The binder covers a surface of a type II toxin-antitoxin RelE/ParE family toxin from Cystobacterineae where a strand near the N-terminus meets a group of helices, with charged residues around a nonpolar patch. It is a 75-residue minibinder that makes contact mainly through its third helix. All structures and binding effects here are computed rather than measured, and may not hold in an experiment.

Target sequence: MNHAPLYTVEFYEEANGSSPVFKWMTEELSPAQRRVVTAALEELVAPMGPDIAGTEFGKNLGGGVIELRLRQDAAQLLKRVGKPPREPHPEDMGEEILLRIFFHPHGRKRALVLHGYDKGRNPSMRHQQQQIAIAEARRVRFKQREKQRDKRAGKPRGGK

Starting binder: MLSLEEELARLRRRFRRLRAQGGKPSEEDRQRFERSLRRFARRASGSRSPRLRREARAFARYVNFIFESEGEDRR

Predicted starting complex, target first:
Amino acid sequence: MNHAPLYTVEFYEEANGSSPVFKWMTEELSPAQRRVVTAALEELVAPMGPDIAGTEFGKNLGGGVIELRLRQDAAQLLKRVGKPPREPHPEDMGEEILLRIFFHPHGRKRALVLHGYDKGRNPSMRHQQQQIAIAEARRVRFKQREKQRDKRAGKPRGGK
Amino acid sequence: MLSLEEELARLRRRFRRLRAQGGKPSEEDRQRFERSLRRFARRASGSRSPRLRREARAFARYVNFIFESEGEDRR
Repeated sequence: MNHAPLYTVEFYEEANGSSPVFKWMTEELSPAQRRVVTAALEELVAPMGPDIAGTEFGKNLGGGVIELRLRQDAAQLLKRVGKPPREPHPEDMGEEILLRIFFHPHGRKRALVLHGYDKGRNPSMRHQQQQIAIAEARRVRFKQREKQRDKRAGKPRGGK
Repeated sequence: MLSLEEELARLRRRFRRLRAQGGKPSEEDRQRFERSLRRFARRASGSRSPRLRREARAFARYVNFIFESEGEDRR
């Protein structure tokens, strides 16, 4: 049982409240990919937040954006974090997973999931750069909205 | 009794404990938690705090994502 501090996982929202990354995670992923992402959010992002960048699962891209690198099925991921499934799901065996997920740690133990994409479907470096740019733009828009909200509430300027 | 912020913190702790029980709560426990979360979310949606409204929505999305993945496993 891991009792380390937990980050609250959030999903990036557009101004109207919709969340394109949440929609991608719920509508575009295969069942095996969905299980890997679920395990990563619960067992890596929530317990570790930015500390993921010090592991094989993460890379600090700078500017407050961390890249989560998922290359294994859910059973392998859970085993590596010390929580093997009681009974392995047959579909988890043999499916190659190559996902990238970008998140921004902020505030009081919050991890804002910004964007994700299936690198296995389009592995080109140009496409990867475009996906990183999407994540970076979303982080900028998020910070801008936070700054505006802080102005209206009279809160001091500055980061947490 | 509890402020909405304290209630959210309590719900987060409940969720964490529920997940620690081998990863798959009973259907009864899950439904009980979901009812509590829905009741809280309704109260939070009426809050004058935009931050609290956003935080409640974010937590509900996360919980739904996790529970839906668990439902796929029970198929």

Each design is made from the current lead, initially the starting binder, and compared with it.

Given Arg19Asn and Phe65Asp, the binder is predicted to bind the target far less readily. Before, Arg19 in helix 1 forms a salt bridge with target Glu42, and Phe65 in helix 3 nestles among target Phe22, Met25, Thr26, Arg34, Val37, Thr38 and Leu41. The mutant cannot be placed reliably on the target. Burying a carboxylate in that largely nonpolar pocket is a plausible cause, but the lost salt bridge may also count. Neither mutation is kept.

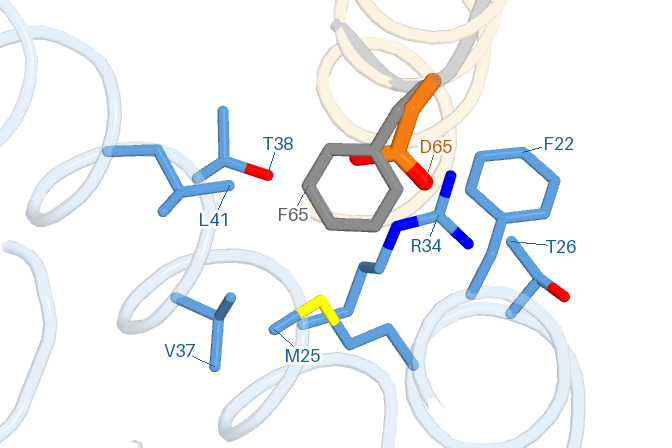
Phe65Asp laid onto the earlier pose, with the old side chain gray, the new one orange and target residues, including Phe22, Met25 and Leu41, blue. Here and below, any dashes link polar atoms that lie close in one sampled model; the text counts only contacts that most of the models share.

In this model, Ala58Ser appears to leave the binder much better at binding. Like alanine, serine at this helix 3 position rests against target Glu10, but it adds a hydrogen bond to the backbone of target Phe11. A small hydroxyl probably helps fasten the helix to the strand without crowding it. This design becomes the current lead.

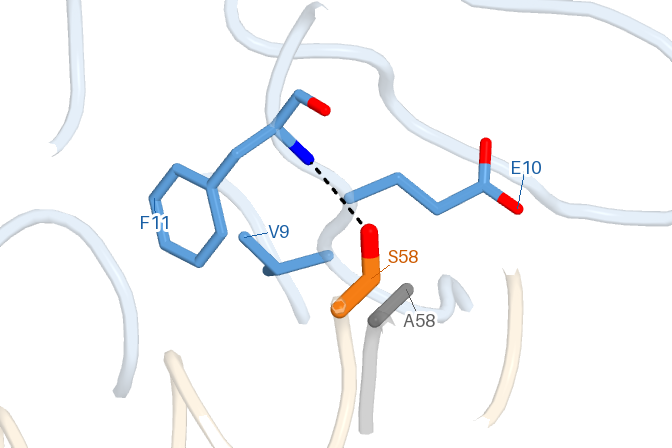
Ala58Ser beside target Val9, Glu10 and Phe11.

In our computational screen, Glu55Arg with Glu68Leu is predicted to strengthen binding. Both lie in helix 3. Glu55 pairs with target Arg110 but sits near the like charge of target Glu10; Arg55 escapes that repulsion and lies against Arg110, although both are positive. Glu68 has no lasting contact, whereas Leu68 meets target Thr26 and Arg34. Either mutation could supply the gain, and both enter the current lead.

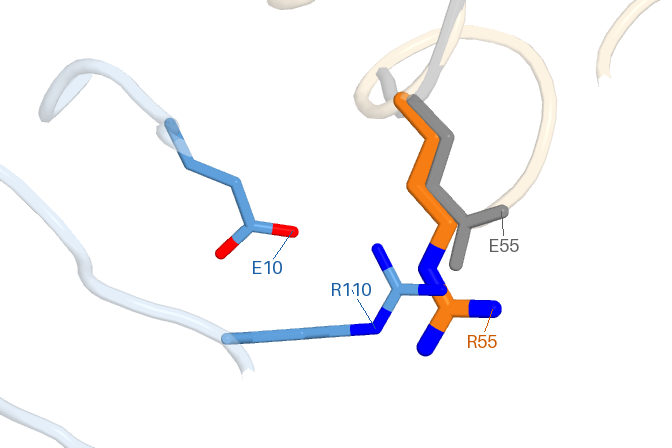
Glu55Arg with target Glu10 and Arg110.

The binder bearing Glu72Phe is predicted to perform like the current lead. Late in helix 3, Glu72 touches target Pro31 and forms a salt bridge with Arg34, while phenylalanine finds no stable partner. Those contacts seem dispensable, but the mutation is not adopted.

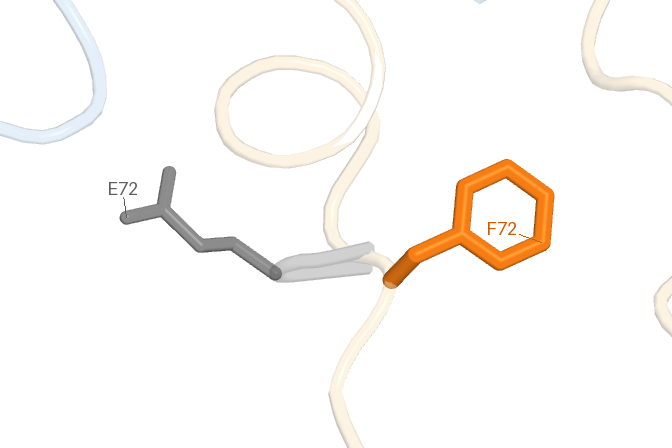
Glu72Phe, with the old binder laid onto the new pose and no target residue near enough to draw.

Carrying Ser69Ala, the binder is essentially unchanged in modelled binding. This helix 3 position gives up its hydrogen bond and packing with target Thr38 and leans on target Arg34 instead, suggesting that the hydroxyl adds little overall. The current lead keeps serine.

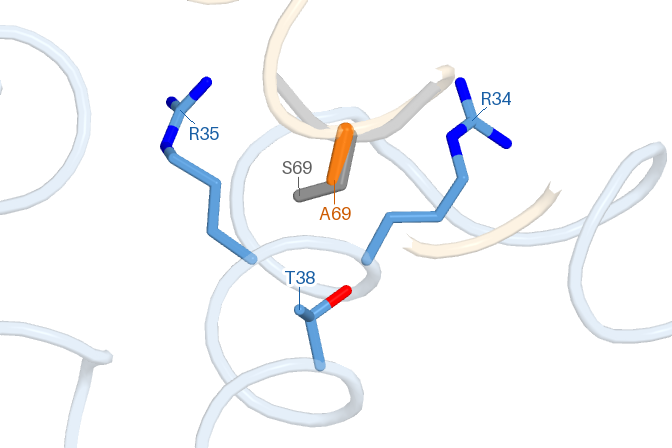
Ser69Ala near target Arg34, Arg35 and Thr38.

The Gly22Lys mutation is about neutral for predicted binding. Neither residue at this binder loop position engages the target steadily, so the added charge presumably has nothing to act on. Glycine stays.

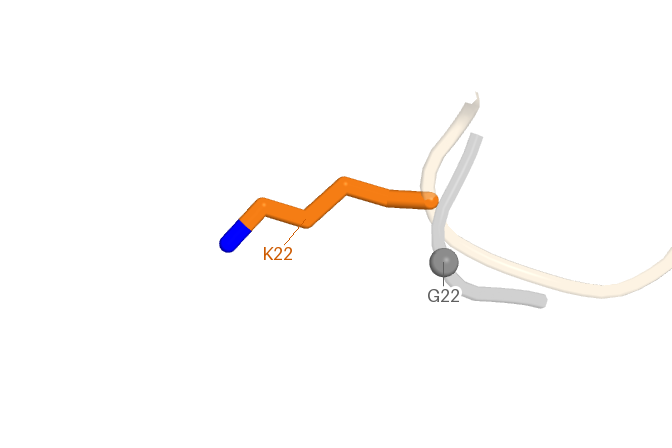
Gly22Lys, with no target residue close enough to show.

With Arg55Trp, the binder is expected to bind much as before. Tryptophan preserves the packing against target Arg110 and removes the pairing of like charges. The flat ring may substitute for arginine's flat guanidinium group, but it earns no place in the current lead.

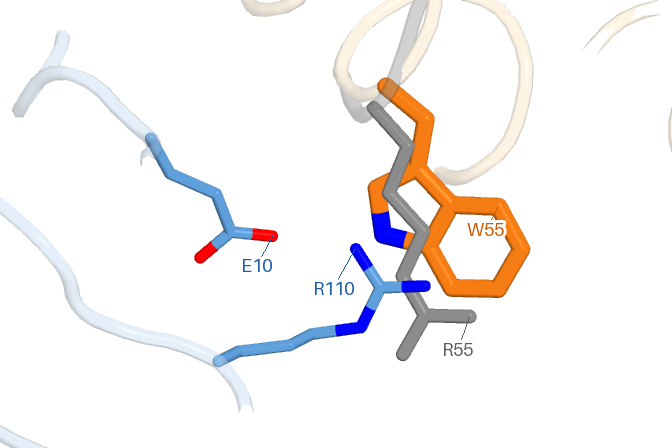
Arg55Trp beside target Glu10 and Arg110.

In this model, Arg55Met and Arg57Lys appear to leave the binder far worse at binding. Met55 loses hold of target Arg110. Nearby in helix 3, Lys57 retains arginine's salt bridge with target Glu13 and adds a hydrogen bond to the backbone of Gly17. Binder Arg51 also loses its salt bridges to target Glu146 and Asp150, so this end of the helix may be loosening. Neither mutation can be singled out, and both are dropped.

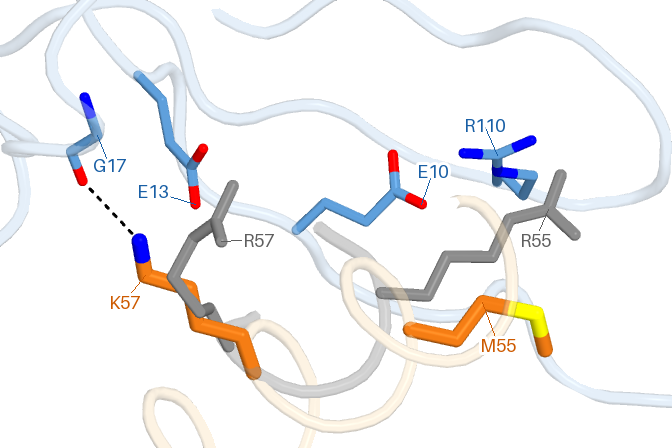
Arg55Met and Arg57Lys with target Glu10, Glu13, Gly17 and Arg110.

Phe65Val is predicted to leave binding about the same. Valine keeps contact with target Arg34 and Thr38 and picks up Thr26, but no longer reaches Phe22, Met25, Val37 or Leu41. Binder Asn64 now meets target Phe22, perhaps compensating in part. The pocket seems to accept a smaller nonpolar residue, though Phe65 is retained.

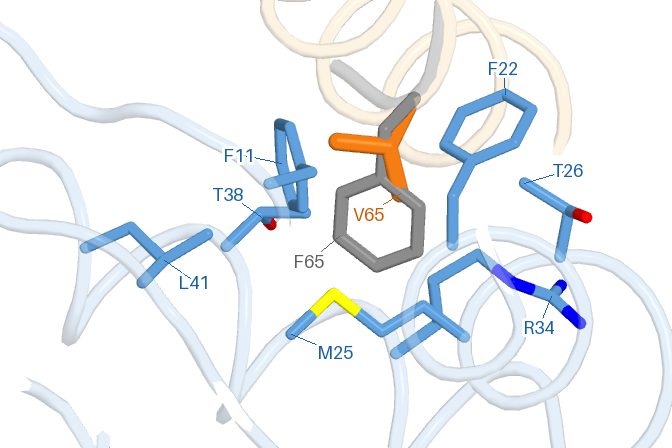
Phe65Val among target Phe22, Met25, Thr26, Arg34 and Thr38.

The design bearing Arg54Ala roughly matches the current lead in computed binding. In helix 3, Arg54 bridges to target Glu10 and Glu146 while lying near the positive Arg149; alanine only grazes target Glu13 and Arg149. Lost attraction and relieved repulsion may offset each other. Arginine stays.

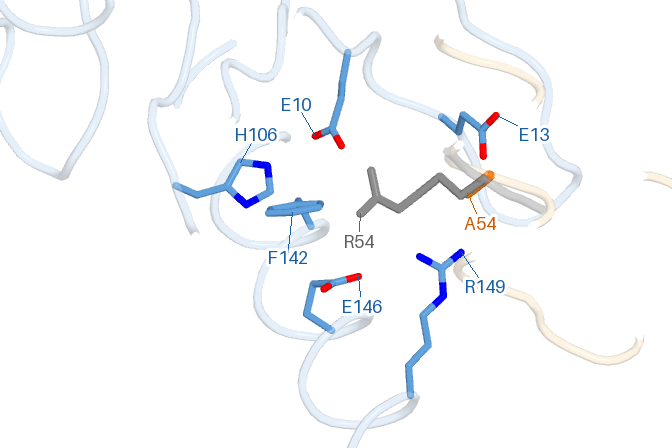
Arg54Ala near target Glu10, Glu13, Glu146 and Arg149.

Carrying Arg51Glu, the binder shows little change in predicted binding. The charge reversal, early in helix 3, exchanges salt bridges with target Glu146 and Asp150 for one with Arg110. This part of the target apparently offers a partner for either charge, and the current lead stands.

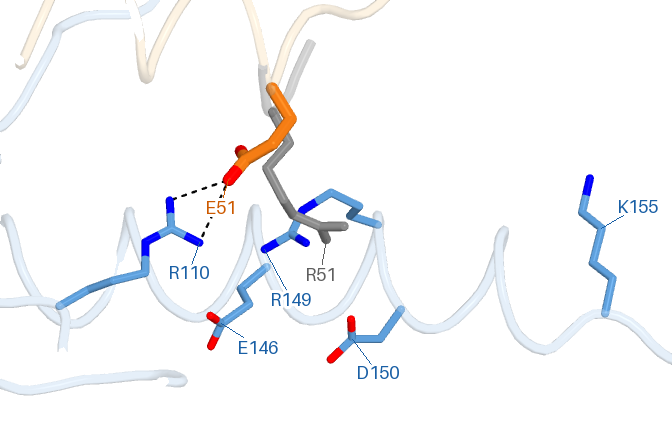
Arg51Glu with target Arg110, Glu146 and Asp150.

Combining Arg57Ala and Leu68Val hurts predicted binding badly. Ala57 forfeits the salt bridge to target Glu13, and the shorter Val68 loses target Thr26 and only brushes Arg34. Shortening both side chains thus removes a charge pair and some packing, and either loss could dominate. The pair is discarded.

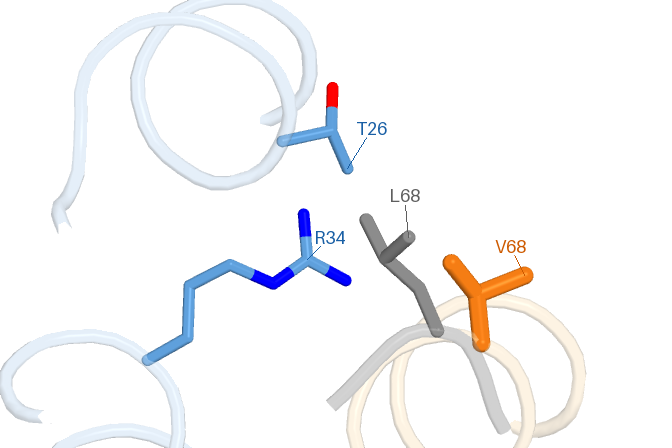
Leu68Val beside target Thr26 and Arg34.

Given Tyr62Leu, the binder is predicted to bind about as readily as before. From the middle of helix 3, Tyr62 lies against target Val9, Phe11 and Leu41. Leucine still covers the first two, both on the strand, which may be all the nonpolar contact needed here. Tyrosine remains in the current lead.

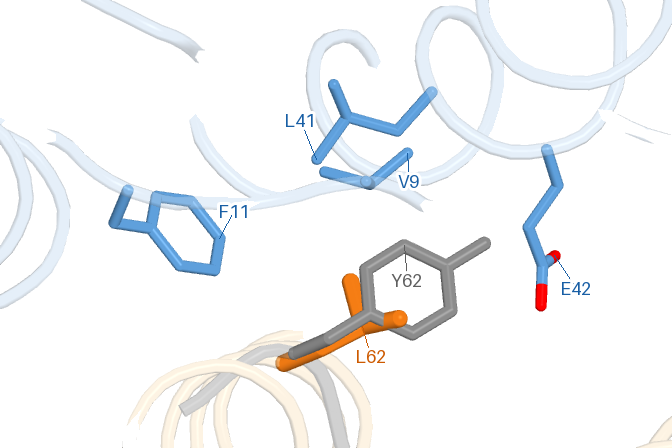
Tyr62Leu with target Val9, Phe11 and Leu41.

In this model, Arg54Asp with Arg55Ile appears to make a much poorer binder. Asp54 trades salt bridges to target Glu10 and Glu146 for one to Arg149, and comes near the negative Glu13. Ile55 scarcely reaches target Arg110, and binder Ser58 loses its hydrogen bond to the strand. Repulsion may be shifting the helix, although this design cannot separate the two mutations. Neither is kept.

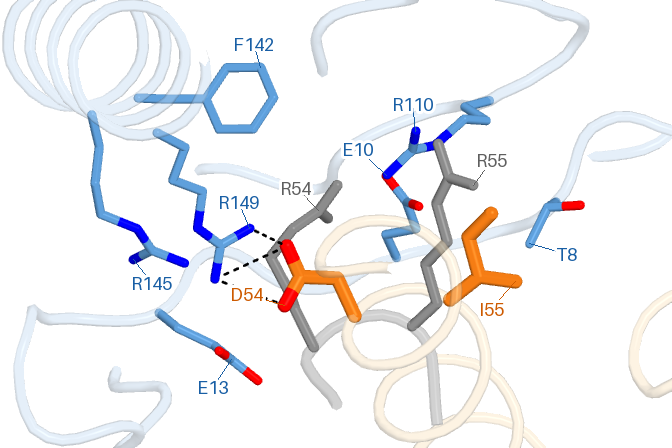
Arg54Asp and Arg55Ile near target Glu10, Glu13, Arg110 and Arg149.

In our screen, Arg61Tyr with Ile66Val is predicted to weaken binding. In helix 3, Tyr61 keeps arginine's contacts with target Phe11, Gly17, Ser19 and Phe22 and adds a hydrogen bond to the Ser19 backbone, but can only rest against Glu13, where arginine forms a salt bridge. Val66 holds target Thr38 but loses Glu42. The missing charge or the reduced packing could be responsible, and both mutations are set aside.

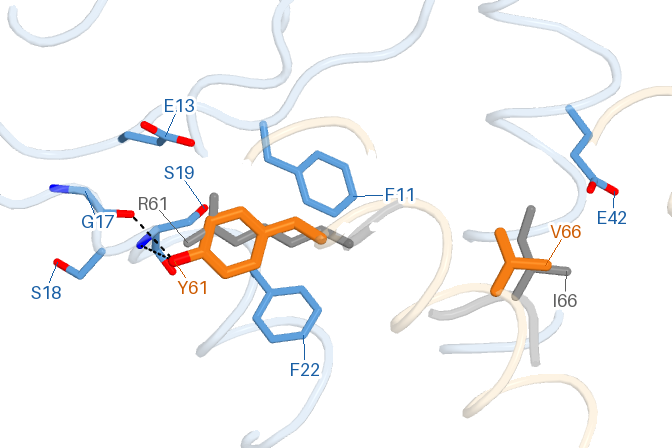
Arg61Tyr and Ile66Val with target Phe11, Glu13, Ser19, Phe22 and Glu42.

The binder bearing Phe65Tyr is modelled as performing like the current lead. The ring stays in the pocket, exchanging target Thr38 and Leu41 for Thr26 and a hydrogen bond to the Met25 backbone. That bond may pay for bringing a hydroxyl into nonpolar surroundings. Phenylalanine stays.

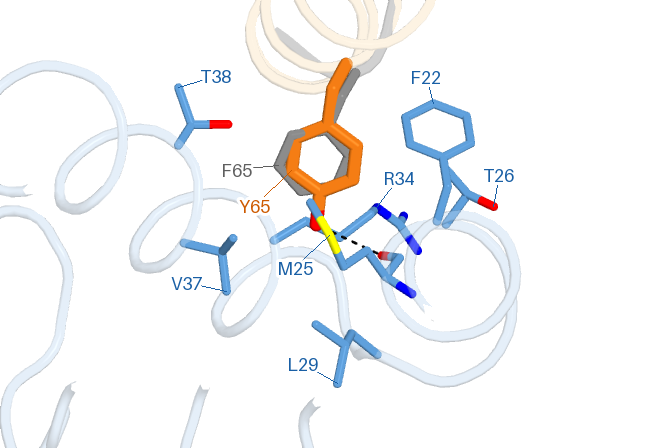
Phe65Tyr among target Phe22, Met25, Thr26 and Val37.

Carrying Arg54Asp and Phe65Tyr, the binder is severely impaired in predicted binding. Tyr65 makes the same contacts as it does alone, where it is neutral, which points to Asp54. The aspartate pairs with target Arg149 but lies near Glu13 and Glu146, and binder Ser58 again loses its hydrogen bond. Since alanine is tolerated at position 54, the added negative charge is a likelier cause than the missing arginine. The design is dropped.

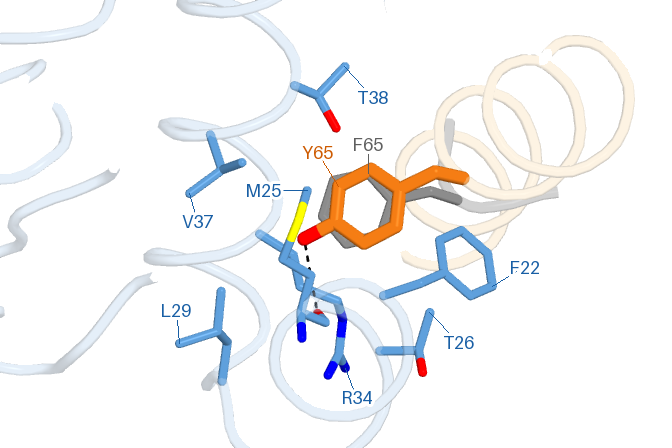
Phe65Tyr in the double mutant, with target Phe22, Met25, Arg34 and Val37.

Pairing Phe65Trp with Ser69Asp hurts computed binding. Trp65 occupies the pocket and hydrogen-bonds to target Thr38, but loses Leu41. Asp69 gives up serine's bond to that threonine and makes only glancing contacts, while binder Ile66, Leu68 and Glu72 each lose some packing. The bulkier ring or the new charge may unseat this end of the helix, and neither is carried forward.

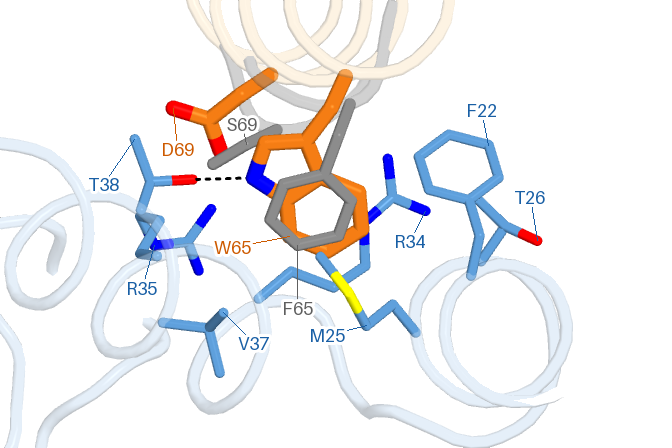
Phe65Trp and Ser69Asp near target Phe22, Arg34, Arg35 and Thr38.

With Tyr62Ala, the binder is predicted to bind less readily. Alanine still touches target Phe11 but loses Val9 and Leu41, and binder Phe65 slips off target Phe22. The tolerated leucine shares these losses except for Val9, so covering that strand residue probably matters. Tyrosine is kept.

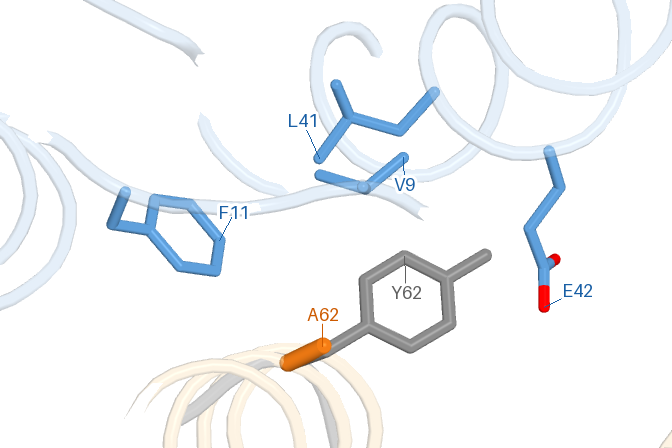
Tyr62Ala with target Val9, Phe11 and Leu41.

The best design overall carries Ala58Ser, Glu55Arg and Glu68Leu. Its interface is modelled with confidence, and it is predicted to bind far better than the starting binder.

Final binder: MLSLEEELARLRRRFRRLRAQGGKPSEEDRQRFERSLRRFARRASGSRSPRLRRRARSFARYVNFIFLSEGEDRR

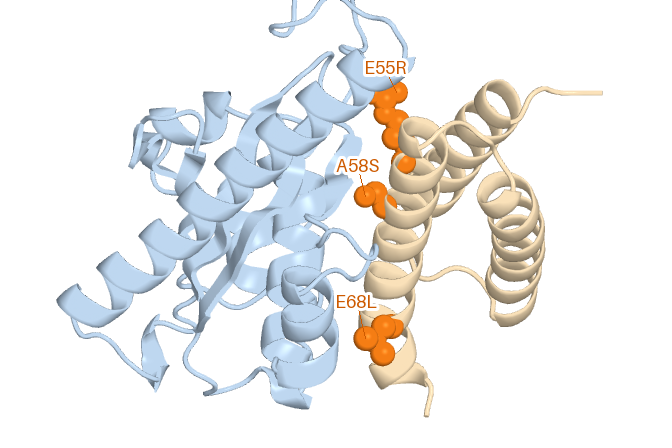
The final complex, with the target pale blue, the binder pale orange and the side chains changed by Ala58Ser, Glu55Arg and Glu68Leu as orange spheres.

Against this target, the predictions favor a helix with a nonpolar center and a hydrogen bond to the target strand. The clearest gain comes from serine at binder position 58, which reaches the backbone of target Phe11. Binder position 62 wants a sizeable hydrophobic side chain such as tyrosine or leucine, and position 65 accepts phenylalanine, tyrosine or valine. Paired mutations give less certain support for leucine at 68 and for arginines at 57 and 61, facing target Glu13. At binder position 55, arginine and tryptophan serve about equally against target Arg110.

The single mutations tried at binder positions 22, 51, 69 and 72 make little predicted difference. The predictions argue against aspartate at 54 and alanine at 62 and, more tentatively, against aspartate in the pocket at 65, tryptophan there alongside aspartate at 69, and methionine at 55 alongside lysine at 57.